The binder covers a surface made of a short helix and loop near the target's N-terminus and one face of its C-terminal helix. The target is a PilZ domain-containing protein from Bacillaceae, and the binder is a 125-residue nanobody. Nothing here is measured: every structure and outcome is a computed prediction.

Target sequence: MGDRRYKRNEAFRYDFGKPLNCEYRQIKVVHDNIEIKSAPNAGEILNISPNGLQLSSEKGNRNLKNGEKVEFTFTLATEPFVMIGEVVWEKNEFHSTLYGVKFLTLGMEKAIVDDLKKFAKNQLKK

Starting nanobody: EVQLLESGGGLVQPGGSLRLSCAASGRTSSIQAMGWFRQAPGKGREFVATIMIILELTYYGDSVKGRFTISRDNSKNTAYLQMNSLRAEDTAVYYCAAAPSPGSGIPRASFYEYWGQGTQVTVSS

Modelled complex:
Amino acid sequence: MGDRRYKRNEAFRYDFGKPLNCEYRQIKVVHDNIEIKSAPNAGEILNISPNGLQLSSEKGNRNLKNGEKVEFTFTLATEPFVMIGEVVWEKNEFHSTLYGVKFLTLGMEKAIVDDLKKFAKNQLKK
Amino acid sequence: EVQLLESGGGLVQPGGSLRLSCAASGRTSSIQAMGWFRQAPGKGREFVATIMIILELTYYGDSVKGRFTISRDNSKNTAYLQMNSLRAEDTAVYYCAAAPSPGSGIPRASFYEYWGQGTQVTVSS
Repeated sequence: MGDRRYKRNEAFRYDFGKPLNCEYRQIKVVHDNIEIKSAPNAGEILNISPNGLQLSSEKGNRNLKNGEKVEFTFTLATEPFVMIGEVVWEKNEFHSTLYGVKFLTLGMEKAIVDDLKKFAKNQLKK
Repeated sequence: EVQLLESGGGLVQPGGSLRLSCAASGRTSSIQAMGWFRQAPGKGREFVATIMIILELTYYGDSVKGRFTISRDNSKNTAYLQMNSLRAEDTAVYYCAAAPSPGSGIPRASFYEYWGQGTQVTVSS
């Protein structure tokens, strides 16, 4: 539960308050260099940083496992992001399962921060 | 722990200006938003302004927009509130507040974990 979640590279996490909807797909490697994606599952993002996110998924959905590779599609302010992440922890709740995810897709940190700025401006105007 | 100390309050005539300071000490690296709330006698706390540090965004309450400016000196872990065109209704105790993260809850007092003791601003009418 710890201090490692707040390393220098994860200087902040944006707390959405109301979760942000997303889709996610499990990625499995069935042969050398061949990846198969699952059907889309609906999920909710509770918070996001440039380096990861926290996912909430209803108990009816497929469970993810630590180490599992997952594709996330979500929109902050403008165009959708498609990010590959790895599940690093899970926690069961009454109606959902929470997952900590670190992004494996590189080079998107600035784009996430820039779109978060746009999102925050739109949210706080109202 | 984080400690916040306000300064710069005082008595000013309508139309005048004041600059408030909020110095943060302790585990200041955990602060990602700093801002100001105010409380007039007999009223609840009202959101005044906040700066989100990493996102480099400022947000203002409607009653002060255009008159107040929030800024921050990263090297001193200090936030400033420049208050111009002061009015009698600006009379209040001004509290500095800080939060460990940005988020949609910025205008709400419950979003902030750390609070100063307050500094009195009085606009004589």

Numbering runs sequentially along each chain, with no antibody scheme. Each candidate mutates one nanobody residue in the parent sequence, meaning the best design so far.

## Candidate 1: P102A

Against the starting sequence, P102A is predicted to be far better. In CDR3, P102 packs against target F12 and Y14 and makes a backbone hydrogen bond with D15. Alanine gives up the F12 contact but adds a backbone bond with target R13, probably because it has the amide NH that proline lacks. Binder I54 also picks up target R5. The mutation joins the parent sequence.

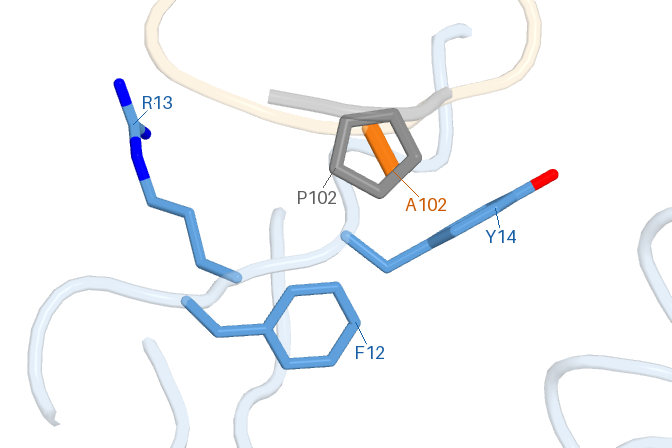
P102A beside target F12, R13 and Y14, with the old side chain gray, the new one orange and target residues blue. Here and below, any dashes link polar atoms that lie close in one sampled model; some don't hold up in repeat predictions, and the text doesn't count them.

## Candidate 2: G103D

Variant G103D behaves in the model as a severely compromised binder. The CDR3 glycine only grazes target Y14 and D15, yet with aspartate no reliable complex emerges. Repulsion from D15 could contribute, but simply adding a side chain here may be enough.

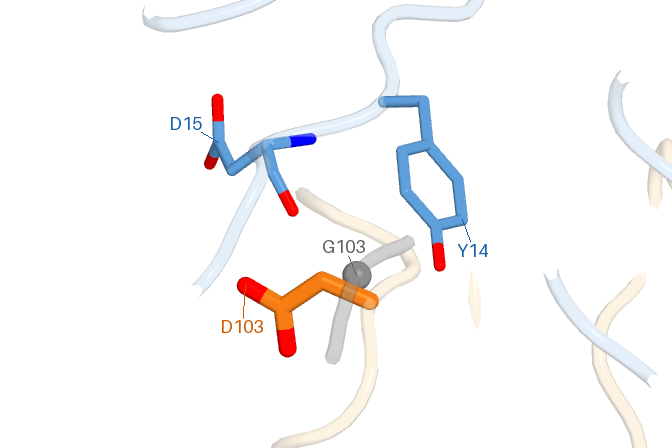
G103D with target Y14 and D15.

## Candidate 3: L57Q

L57Q weakens predicted affinity. The CDR2 leucine lies against K117, A120 and K121 on the target's C-terminal helix, while glutamine reaches only K121. Binder E56 switches its salt bridge from target R5 to K117, and I54 loses R5. A polar amide seems a poor match for alanine and the greasy stems of two lysines.

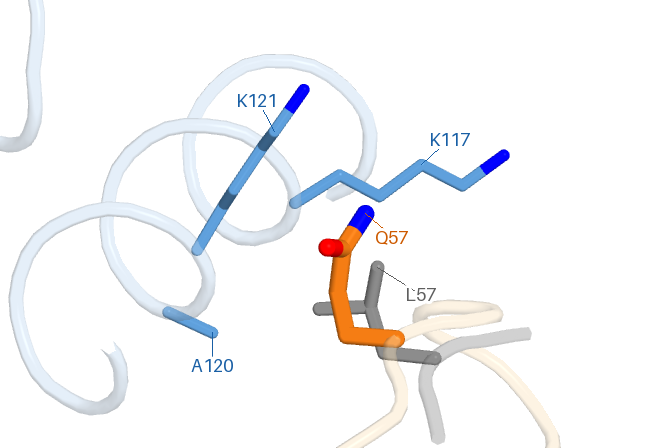
L57Q with target K117, A120 and K121.

## Candidate 4: I31F

Compared with the parent sequence, I31F is computed to be worse. In CDR1, isoleucine just brushes target N9, and phenylalanine finds no lasting contact. So small a change in contacts does not explain the drop.

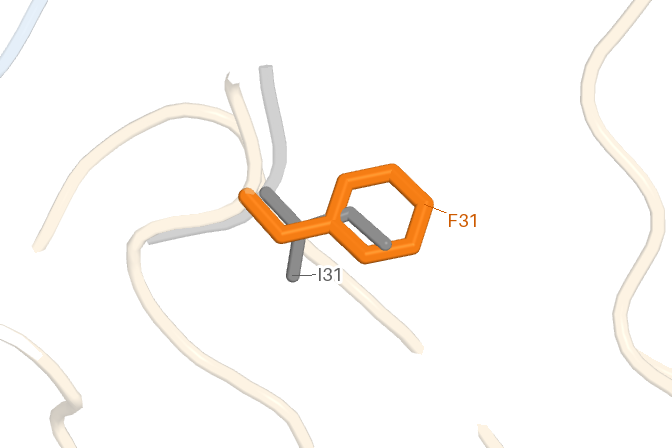
I31F, with no target residue near enough to draw.

## Candidate 5: L57W

Variant L57W is modelled as a much poorer binder. Tryptophan keeps target A120 and K121 and reaches L124, but lets go of K117. Binder I54 and E56 both lose target R5. The large ring probably shifts CDR2, so fit appears to matter as well as hydrophobicity.

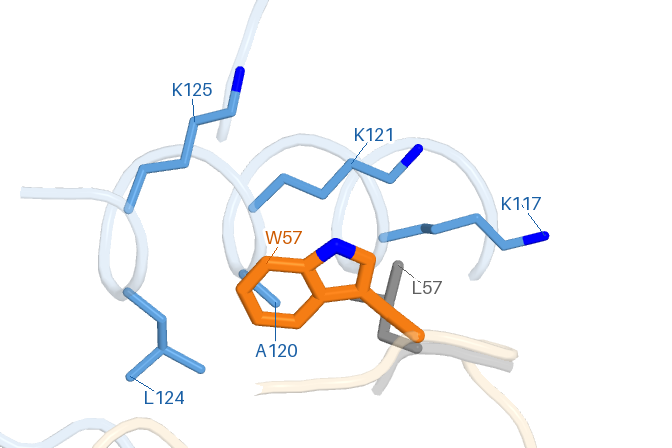
L57W with target K117, A120, K121 and L124.

## Candidate 6: S104K

S104K is expected to lower affinity. Lysine preserves this CDR3 position's backbone hydrogen bond with target D15 but gains nothing, not even a salt bridge to that aspartate. Meanwhile, binder L55 loses its packing against target K117. A long side chain may disturb how the nanobody sits.

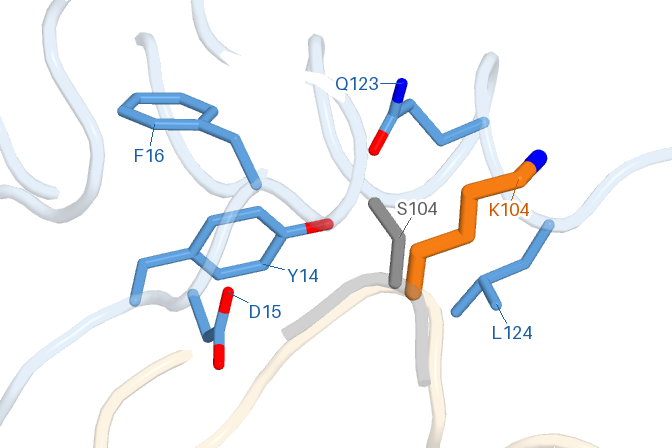
S104K with target Y14, D15, F16, Q123 and L124.

## Candidate 7: A102W

Next to the parent sequence, A102W is predicted to be far worse. Alanine rests on target Y14 while its backbone pairs with R13 and D15, whereas tryptophan yields no trustworthy pose. Backbones this close together likely leave no room for an indole.

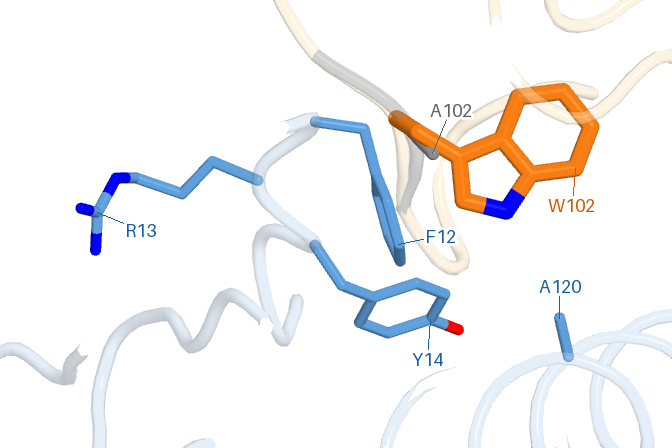
A102W with target F12, R13, Y14 and A120.

## Candidate 8: A102T

Variant A102T comes out as a weaker binder in the prediction. Threonine keeps both backbone bonds and the Y14 contact and even adds target F12, although binder I54 loses target R5. The contacts offer no clear cause, but even a small branched side chain may crowd the backbone pairing.

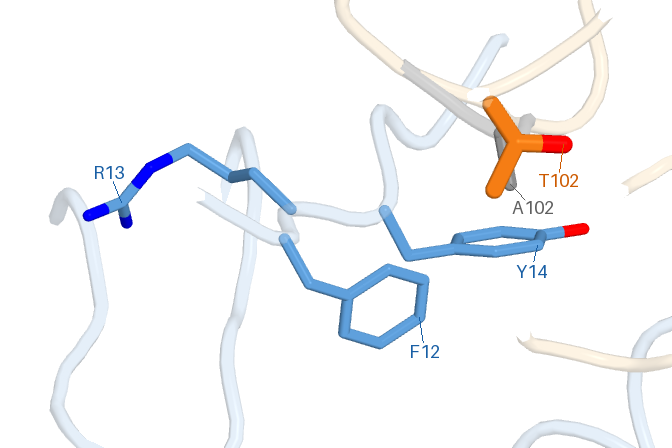
A102T with target F12, R13 and Y14.

## Candidate 9: G103L

G103L sharply reduces predicted affinity. Glycine's light touch on target Y14 and D15 gives way to a complex the model cannot place with confidence. Leucine is neutral, so charge alone cannot account for this position's sensitivity.

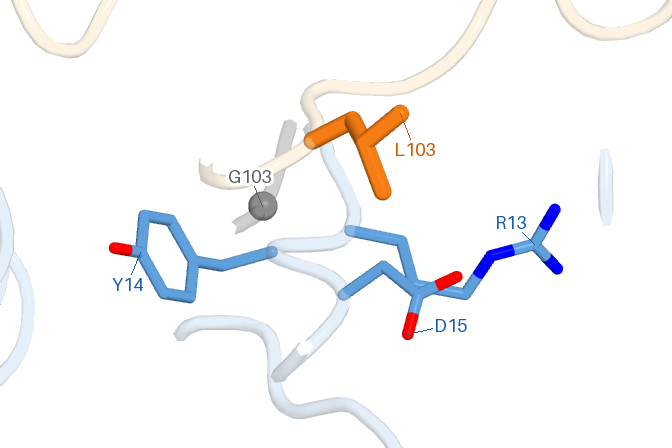
G103L with target R13, Y14 and D15.

## Candidate 10: S104L

Relative to the parent sequence, S104L is computed to be worse. Leucine packs against target Q123 and L124 but forfeits the backbone bond with D15, and binder I54 loses target R5. With lysine also unfavorable, this position seems to suit a small side chain.

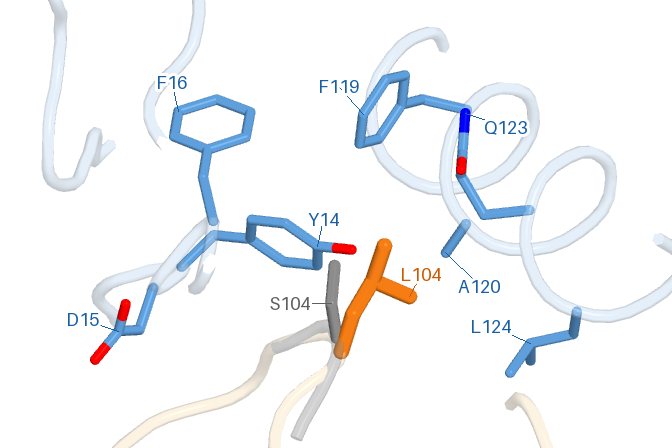
S104L with target D15, F16, Q123 and L124.

## Candidate 11: S29F

Variant S29F behaves as an improved binder in the model. The CDR1 serine hardly reaches target N9, while phenylalanine settles against K7 in the N-terminal helix. Laying a ring along the lysine's hydrocarbon stem plausibly outweighs the lost salt bridge between binder E56 and target R5. The parent sequence now carries P102A and S29F.

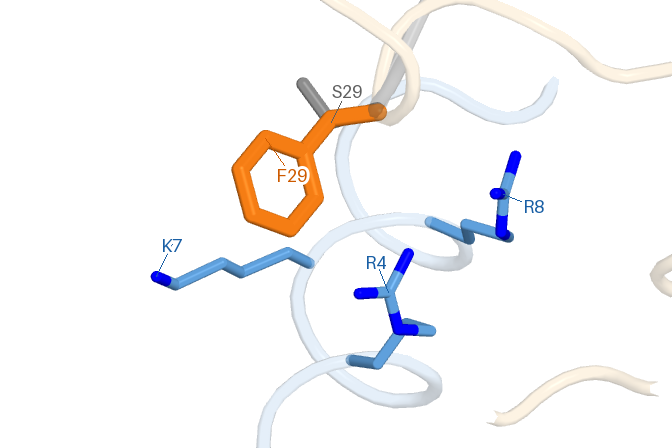
S29F with target R4, K7 and R8.

## Candidate 12: P107R

P107R raises predicted affinity. In the current parent sequence, this CDR3 proline has no persistent target contact. Arginine packs against target L124 and hydrogen bonds to its backbone, while binder Y59 moves its own bond from the backbone of target L124 to that of A120. The longer reach probably helps, and R107 is carried forward.

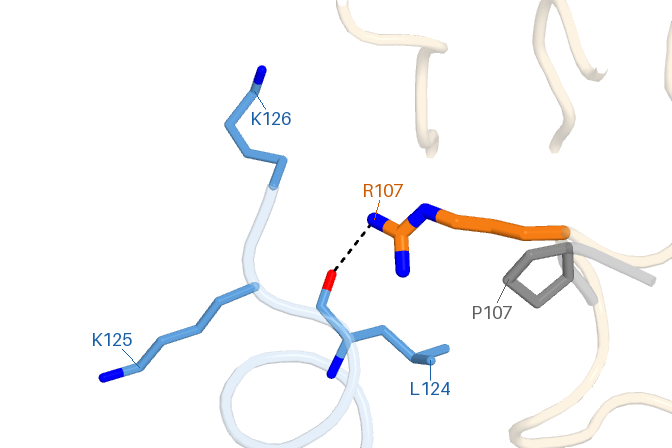
P107R with target L124, K125 and K126.

## Candidate 13: R107M

Against the parent sequence, R107M is predicted to be about equivalent. Methionine loses the hydrogen bond but still packs against target L124, and binder M52 gains target Y14. This suggests that a long side chain covering L124 counts for more than the charge. The parent sequence keeps arginine.

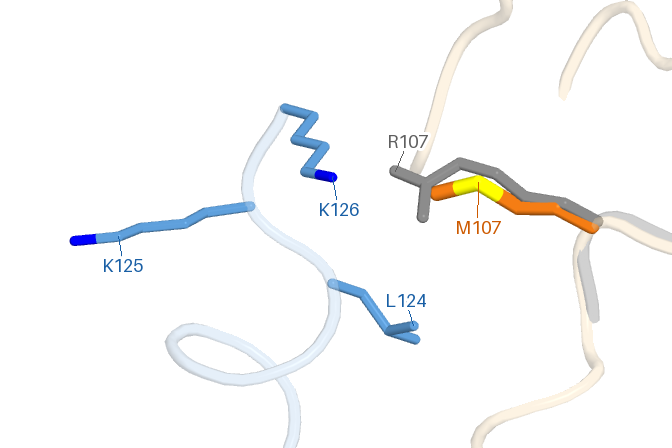
R107M with target L124, K125 and K126.

## Candidate 14: G103W

Variant G103W is modelled as a badly compromised binder. Glycine now sits lightly against target L124 as well as Y14 and D15, and tryptophan gives no dependable pose. The largest side chain presumably cannot fit between these neighbors.

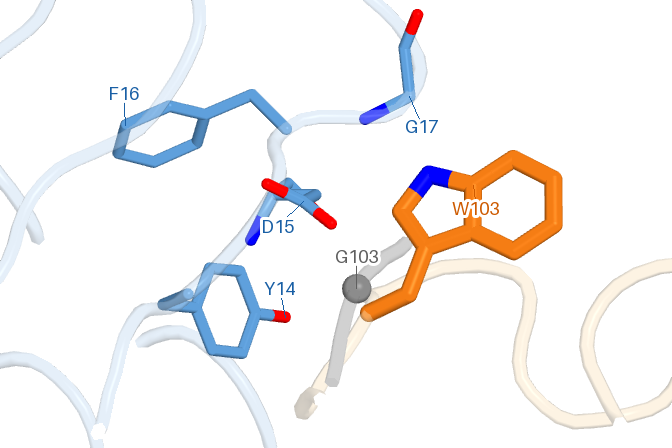
G103W with target Y14, D15, F16 and G17.

## Candidate 15: L55V

L55V is expected to cut affinity substantially. The CDR2 leucine spans both parts of the site, packing against target F12, Y14, L116 and K117, and its backbone hydrogen bonds to K117. Valine retains only the F12 and K117 packing, apparently lacking leucine's reach. A new salt bridge from binder D62 to target K126 does not compensate.

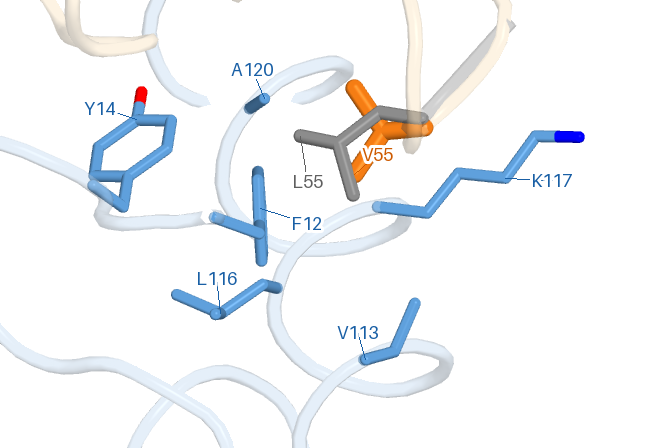
L55V with target F12, Y14, L116 and K117.

## Candidate 16: P100K

Compared with the parent sequence, P100K is computed to be roughly equal. Neither proline nor lysine holds a contact with the target from this CDR3 position, which likely explains the indifference. Proline stays.

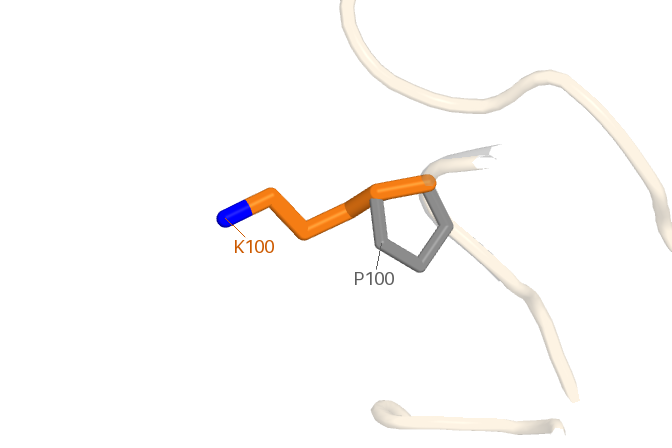
P100K, with no target residue close enough to show.

## Candidate 17: G103F

Variant G103F is a far poorer binder by prediction. As with the other replacements, glycine's faint contacts with target Y14, D15 and L124 give way to an uncertain pose. The loop probably needs the space glycine leaves, or a backbone conformation that other residues adopt poorly.

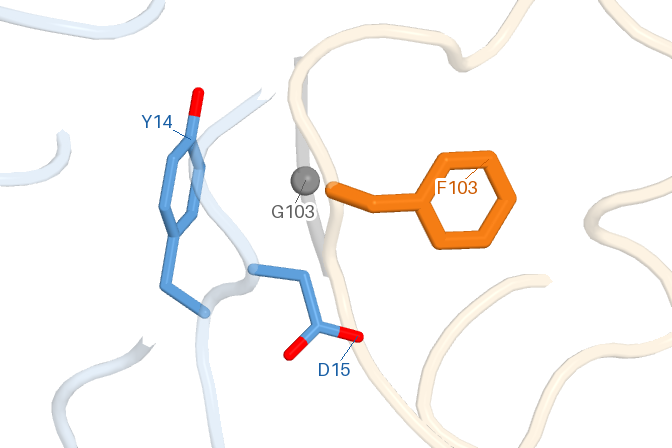
G103F with target Y14 and D15.

## Candidate 18: L55I

L55I greatly weakens predicted affinity. Isoleucine keeps the packing on target F12, Y14 and K117 but loses L116 and the hydrogen bond to K117. Binder Q32 loses its bond to the target's R8 backbone, L57 loses K117, and Y59 shifts from the A120 backbone back to L124. Isoleucine matches leucine in size, so shape is the likely issue: like valine, it branches next to the backbone and misses L116.

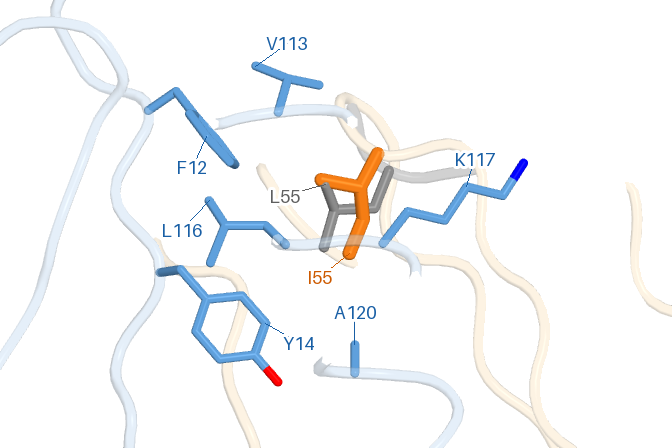
L55I with target F12, Y14, L116 and K117.

## What the predictions favor

The best design is candidate 12, which combines S29F, P102A and P107R. It is predicted to be far better than the start, with a confidently modelled interface.

Final nanobody: EVQLLESGGGLVQPGGSLRLSCAASGRTFSIQAMGWFRQAPGKGREFVATIMIILELTYYGDSVKGRFTISRDNSKNTAYLQMNSLRAEDTAVYYCAAAPSAGSGIRRASFYEYWGQGTQVTVSS

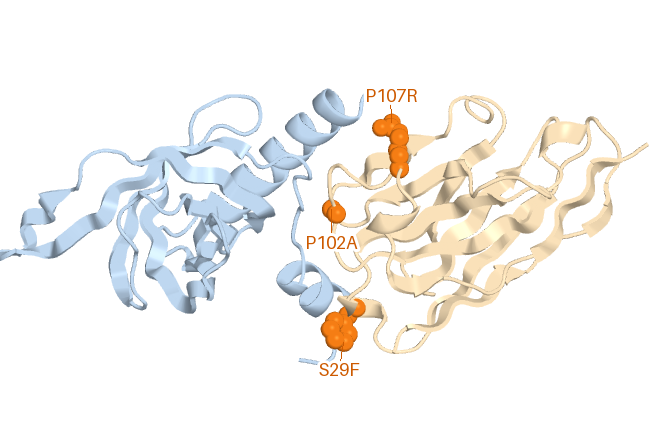
The final complex, with the target pale blue, the binder pale orange and side chains that differ from the start as orange spheres.

Along the target's R13 to F16 loop, the predictions favor close backbone pairing through small CDR3 residues. That means alanine at 102, bonding with target R13 and D15, glycine at 103, and serine at 104, which hydrogen bonds to target Y14, D15 and F16.

In CDR2, they favor leucine at 55 to bridge target F12 and Y14 with L116 and K117, and leucine at 57 to lie across K117, A120 and K121. At the edges, an aromatic ring at binder 29 suits target K7, and a long side chain at 107, arginine or methionine, suits L124. Binder T28, I31, Q32 and N77 hydrogen bond to target R8, though those bonds are not tested individually, and position 100 tolerates lysine.

The changes to avoid are proline or added bulk at 102, a side chain at 103, long side chains at 104, beta-branching at 55, polar or oversized replacements at 57, and phenylalanine at 31.